Interviewer: The target is ferredoxin: MTYVIAEPCVDVLDKACIEECPVDCIYEGGRMLYIHPDECVDCGACEPVCPVEAIYYEDDVPDEWAAYTKANVDFFDELGSPGGAAKVGKVDRDVEPVSSLPPQGE

The starting nanobody, numbered sequentially along its chain, is: EVQLVESGGGLVQPGGSLTLSCAASGSISSFNFLAWYRQAPGKKRELVAGIGSRGRTAYMDSVKGRFTISRDNAKNSVYLQMNSLRAEDTAVYYCAALRYSRESRFYWGQGTLVTVSS

Predicted structure:
């Protein structure tokens, strides 16, 4: 199992979670951050630091955001498993449902 | 307060093996992440291997296939099995533990030296 970043992160990209991840498995997309499902070690350190409460353990993702579990997988289809976000930097793209989501504000 | 004490370091020939141990003064089952880091002279401390509370592991690329991290909750101990050692593995190795809380906190051992040289 893994942690999942969901809709509240879209167009916010606070990045406090990146600083807390001991294995550097949180990657920056265009509009949102994505947790690599295979690199994550389920430590949970990222969850409490998110100011918009966007991070959930996979089993706890609210039903309204169930699609984000898949989004955190799909983001890595082309990227694979680099073994650390610092090796990659920002990837200026997103996946569904993020790509079609209207601009998020306020 | 939890204390971590590393042991098992020493001088070993290239290609050799070594097992590092880390004994905790309290239960390690309360830690969300247990790890070995290393620091070579003039370099930054780097993660070598980590293990989560559910047993998922992560390794730096250069040690994959050669090193194995494990934990023994009954003995409150963390281990690093190091095989096929190379000169570039020479460093001080540190045991580290992370406890999840509102204030995530790393605990560090004092380190054990591993020297790989003929």
């Amino acid at each position: 199992m893994t942690y999942v970043i969901a809709e509240p992160c879209v167009d916010v990209l606070d990045k406090a979670c990146i600083e807390e991840c001991p294995v550097d498995c949180i990657y920056e997309g265009g509009r949102m951050l994505y947790i690599h499902p295979d690199e994550c070690v389920d430590c949970g350190a990222c969850e409490p630091v998110c100011p918009v409460e966007a991070i959930y353990y996979e089993d706890d993702v609210p039903d309204e955001w169930a699609a984000y579990t898949k989004a955190n997988v799909d983001f890595f289809d082309e990227l694979g498993s680099p073994g650390g976000a610092a090796k990659v930097g920002k990837v200026d793209r997103d996946v569904e449902p993020v790509s079609s989501l209207p601009p998020q504000g306020e | 307060e939890v204390q971590l004490v590393e042991s098992g370091g020493g001088l070993v020939q290239p290609g050799g093996s070594l097992t590092l141990s880390c004994a905790a003064s309290g239960s390690i089952s309360s830690f969300n992440f247990l790890a070995w880091y290393r620091q070579a002279p003039g370099k930054k401390r780097e993660l070598v291997a980590g293990i989560g509370s559910r047993g998922r592991t992560a390794y730096m690329d250069s040690v994959k296939g050669r090193f194995t991290i494990s934990r023994d909750n009954a003995k409150n101990s963390v281990y690093l099995q190091m095989n096929s050692l190379r000169a570039e593995d020479t460093a001080v190795y540190y045991c580290a533990a992370l406890r999840y809380s509102r204030e995530s906190r790393f605990y560090w051992g004092q380190g054990t030296l591993v020297t790989v040289s003929s």

Designer: All structures and binding changes here are computed predictions, not measurements.

Interviewer: What happens on mutating the binder's phenylalanine 33 to tryptophan in CDR1 and tyrosine 100 to glycine in CDR3?

Designer: Predicted affinity falls. Phe33 rests against the target's Pro22, Val23 and Val41, while Tyr100 meets target Gly44 and Pro48 and hydrogen-bonds to Glu47. The mutant cannot be placed reliably, so crowding by tryptophan and loss of the tyrosine ring are only possible explanations.

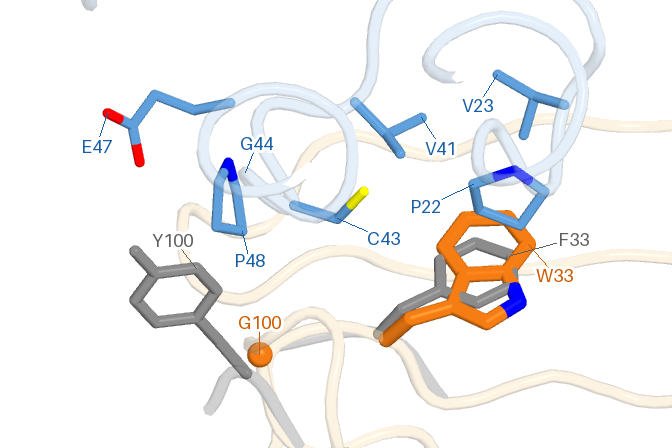
Phenylalanine 33 to tryptophan and tyrosine 100 to glycine, overlaid on the earlier pose, with old side chains gray, new ones orange and target residues, including Val23 and Pro48, blue. Here and below, any dashes link polar atoms that lie close in one sampled model; the discussion ignores those that don't recur across predictions.

Interviewer: And arginine 54 to lysine in CDR2, with tyrosine 100 to phenylalanine?

Designer: This mutant ranks worse than the start. Arg54 lies against target Tyr57 and hydrogen-bonds to it. Lysine is shorter and phenylalanine lacks a hydroxyl, so either might cost a hydrogen bond, but the pose is too uncertain to tell.

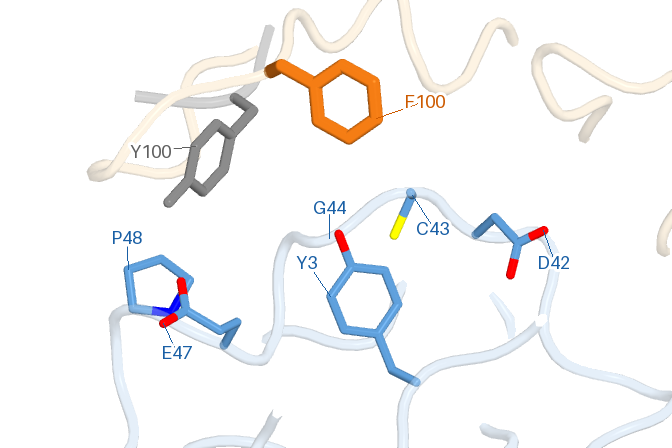
Tyrosine 100 to phenylalanine, near target Gly44, Glu47 and Pro48.

Interviewer: What about alanine 58 to asparagine in CDR2 and serine 104 to leucine in CDR3?

Designer: Predicted binding is improved, and this becomes the working design. Asn58 keeps alanine's contact with target Val23 and adds a hydrogen bond to the Glu39 backbone. Leu104 settles against target Glu20 and Ala45, which serine only grazes. Elsewhere, binder Asn32 gains a hydrogen bond to the target's Cys43 backbone, and Tyr100 loses target Gly44. Either mutation could account for the gain.

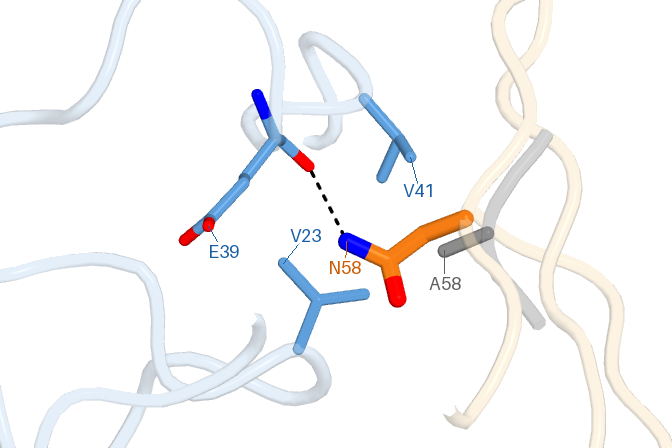
Alanine 58 to asparagine, near target Val23, Glu39 and Val41.

Interviewer: How about phenylalanine 33 to isoleucine with leucine 104 to tyrosine?

Designer: Predicted affinity falls sharply from the working design. No dependable pose emerges. Isoleucine may fit poorly on the ring's hydrophobic patch, and tyrosine may be too bulky beside target Glu20 and Ala45.

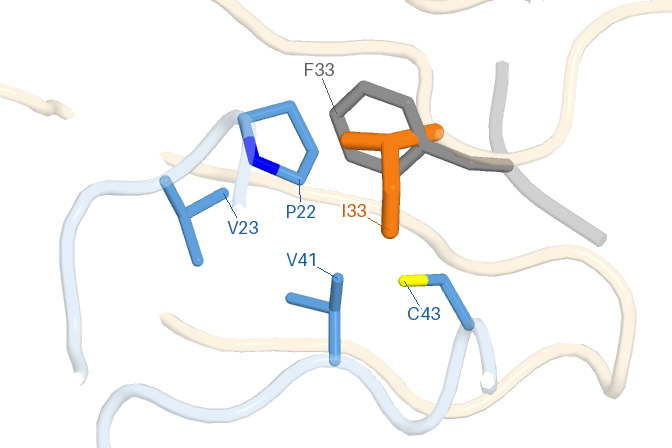
Phenylalanine 33 to isoleucine, near target Pro22, Val23 and Val41.

Interviewer: And phenylalanine 33 to isoleucine alone?

Designer: It also ranks far worse, so this mutation is enough for a large predicted loss. The placement is again uncertain, but hydrophobicity alone seems insufficient against target Pro22, Val23 and Val41.

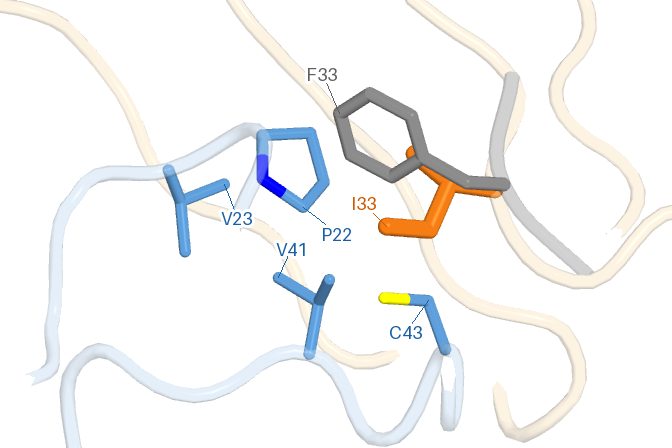
Phenylalanine 33 to isoleucine, overlaid on the earlier pose beside target Pro22, Val23 and Val41.

Interviewer: What of phenylalanine 33 to leucine with arginine 54 to glutamate?

Designer: The pair is expected to hurt. Leu33 reaches only Pro22 of the three target residues, and Glu54 loses target Tyr57 without finding a steady partner. Binder Arg56 also stops leaning on target Val41 and Asp42. A negative charge may suit this acidic target poorly, though the effects cannot be separated.

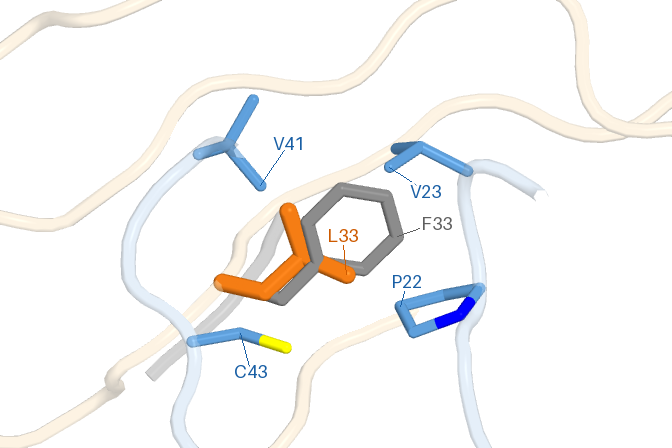
Phenylalanine 33 to leucine, near target Pro22, Val23 and Val41.

Interviewer: And phenylalanine 33 to valine?

Designer: Predicted binding is greatly reduced. There is no trustworthy pose, but valine is probably too short to span the patch that phenylalanine covers.

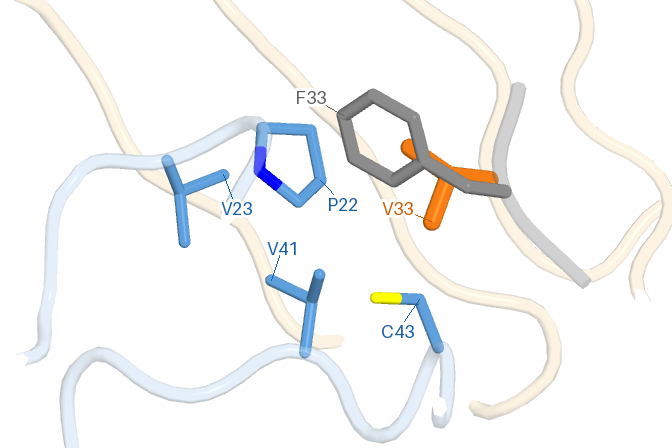
Phenylalanine 33 to valine, near target Pro22, Val23 and Val41.

Interviewer: What about phenylalanine 33 to leucine with leucine 104 to isoleucine?

Designer: That is predicted to be harmful. Leu33 again keeps target Pro22 but loses Val23 and Val41. Ile104 holds target Ala45 and trades Glu20 for Pro48, while binder Arg56 no longer packs against target Asp42. Both Leu33 mutants suggest that the ring's breadth matters, although neither isolates it.

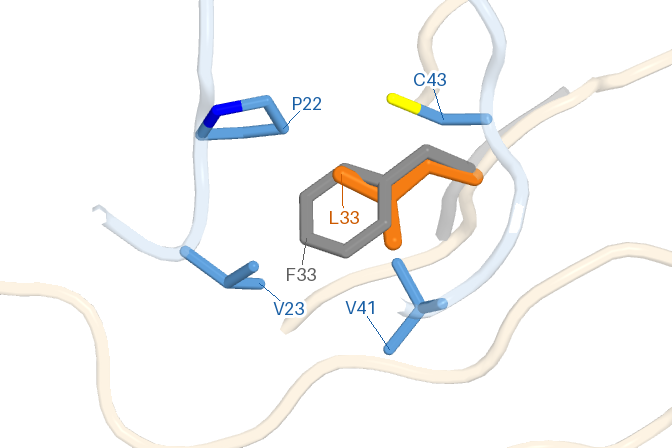
Phenylalanine 33 to leucine, beside target Pro22, Val23, Val41 and Cys43.

Interviewer: How does asparagine 32 to glycine in CDR1 fare with arginine 54 to isoleucine?

Designer: It ranks far worse. Glycine removes the side chain that meets target Cys43 and may loosen the loop, and isoleucine cannot reproduce arginine's hydrogen bond to target Tyr57. Without a reliable pose, both remain inferences.

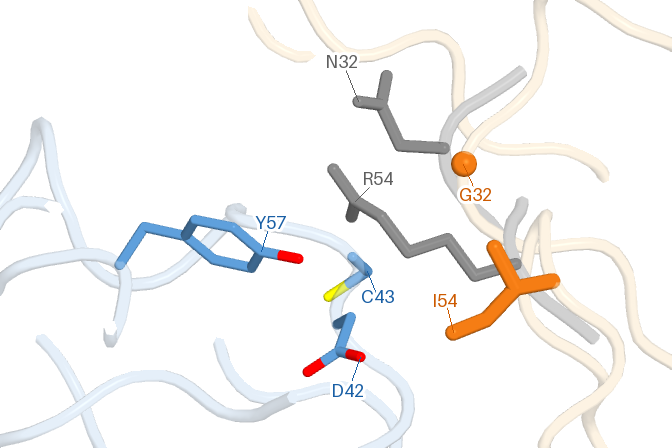
Asparagine 32 to glycine and arginine 54 to isoleucine, near target Asp42, Cys43 and Tyr57.

Interviewer: And arginine 56 to lysine, in CDR2?

Designer: Predicted affinity rises, and Lys56 joins the working design. Arginine hydrogen-bonds to the target backbone at Pro37 and Cys40, touches Val41 and Asp42, and forms a salt bridge with Asp42. Lysine gives up Asp42 but keeps the rest, adding a backbone hydrogen bond at Met1 and packing against Cys40. Its compact charged tip may fit this cluster of carbonyls well enough to outweigh the lost salt bridge.

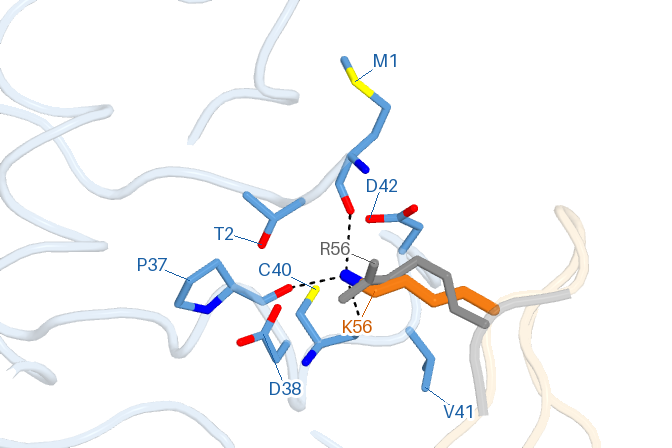
Arginine 56 to lysine, near target Met1, Pro37, Cys40 and Asp42.

Interviewer: What does asparagine 32 to tyrosine do?

Designer: It is expected to hurt. Tyrosine spreads over target Cys43, Gly44 and Ala45 but loses the hydrogen bond to the Cys43 backbone. That bond appears to be worth more than the added surface.

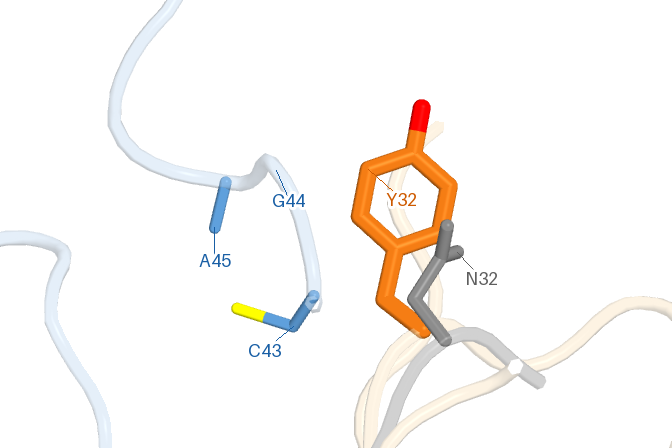
Asparagine 32 to tyrosine, near target Cys43, Gly44 and Ala45.

Interviewer: And lysine 56 to valine with threonine 57 to methionine, its CDR2 neighbor?

Designer: Predicted affinity falls steeply. Valine's side chain cannot donate lysine's hydrogen bonds, whereas Thr57 only brushes target Val41. That makes valine the likelier cause, but the mutations come together and the pose is unresolved.

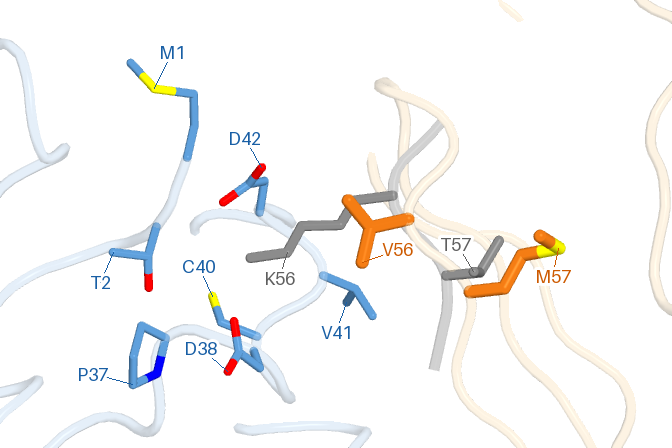
Lysine 56 to valine and threonine 57 to methionine, near target Met1, Pro37, Cys40 and Val41.

Interviewer: What about arginine 54 to tryptophan with lysine 56 to tyrosine?

Designer: They are predicted to be very harmful. Bulky rings replace two flexible, positive side chains, one on target Tyr57 and one bonded to the target backbone. Lost charge or crowding could be responsible, but no convincing placement shows which.

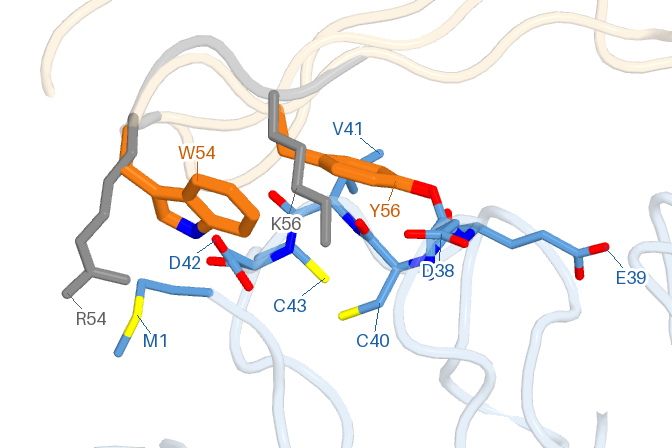
Arginine 54 to tryptophan and lysine 56 to tyrosine, overlaid on the earlier pose near target Met1, Cys40 and Asp42.

Interviewer: And serine 53 to arginine in CDR2 with phenylalanine 106 to tryptophan in CDR3?

Designer: This pair is expected to help, and both enter the working design. The larger Trp106 rests on target Pro22, which phenylalanine hardly reaches. Arg53 just skims target Cys43, where serine has no steady contact, and its charge may complement the acidic surface. Neither can take sole credit.

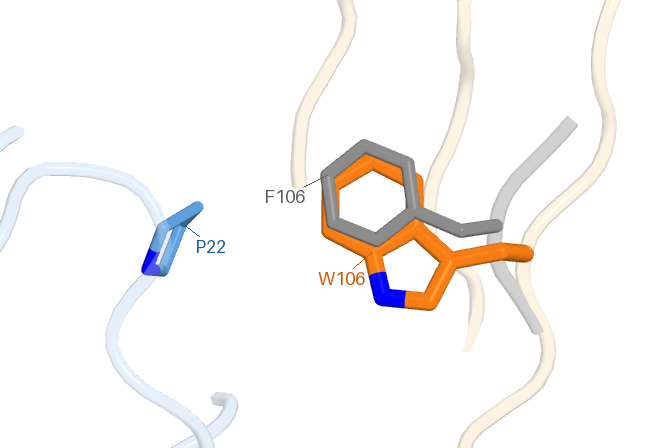
Phenylalanine 106 to tryptophan, beside target Pro22.

Interviewer: What happens on reverting asparagine 58 to alanine?

Designer: Predicted binding is reduced, so Asn58 stays. Alanine keeps target Val23 but loses the hydrogen bond to the Glu39 backbone. Binder Lys56 and Leu104 lose packing against target Cys40 and Glu20 respectively, while binder Leu98 and Leu104 pick up Cys43 and Pro48. This single mutation supports a contribution from Asn58 itself, probably through its hydrogen bond.

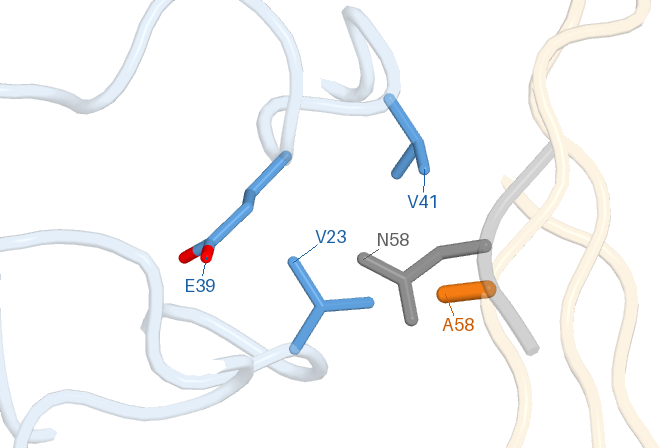
Asparagine 58 to alanine, near target Val23, Glu39 and Val41.

Interviewer: And threonine 57 to aspartate?

Designer: Predicted binding is essentially unchanged. Both side chains make only glancing contact with target Val41, which probably explains the tolerance. The working design keeps Thr57.

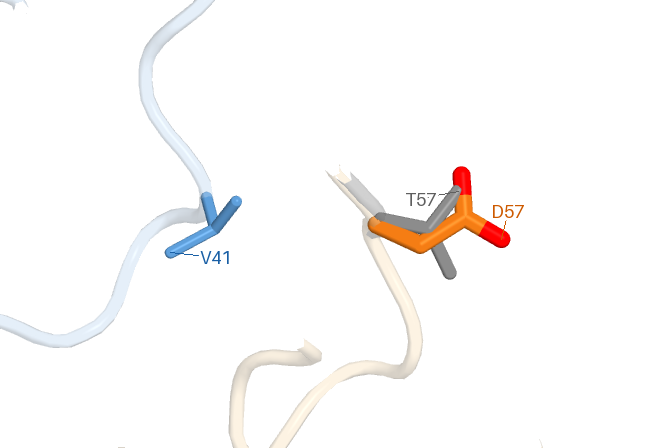
Threonine 57 to aspartate, beside target Val41.

Interviewer: Which design ranks best overall?

Designer: The one carrying Arg53, Lys56, Asn58, Leu104 and Trp106. It ranks far better than the start and has a confidently predicted interface. Its sequence is: EVQLVESGGGLVQPGGSLTLSCAASGSISSFNFLAWYRQAPGKKRELVAGIGRRGKTNYMDSVKGRFTISRDNAKNSVYLQMNSLRAEDTAVYYCAALRYSRELRWYWGQGTLVTVSS

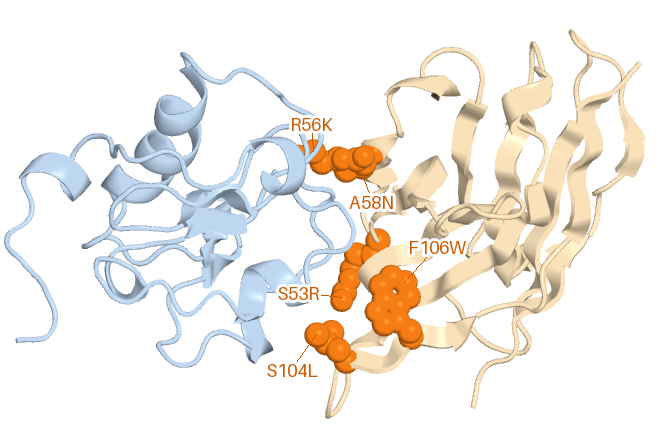
The final complex, with the target pale blue, the binder pale orange and side chains that differ from the start as orange spheres.

Interviewer: What does this target want from a binder?

Designer: The predictions favor a phenylalanine at binder position 33, spanning target Pro22, Val23 and Val41, along with side chains that hydrogen-bond to the target backbone: Asn32 to Cys43, Asn58 to Glu39, and Lys56 to Met1, Pro37 and Cys40.

They also favor keeping Arg54 against target Tyr57 and Tyr100 against Pro48, with hydrophobic bulk from Leu104 on Glu20 and Ala45 and from Trp106 on Pro22, though that evidence comes only from paired mutations. In the framework, Leu47 touches target Val23 and Asp61 forms a salt bridge with Lys87, both untested.

The predictions argue against aliphatic replacements at 33, especially valine or isoleucine, and against giving up the backbone hydrogen bonds, even for a larger contact surface.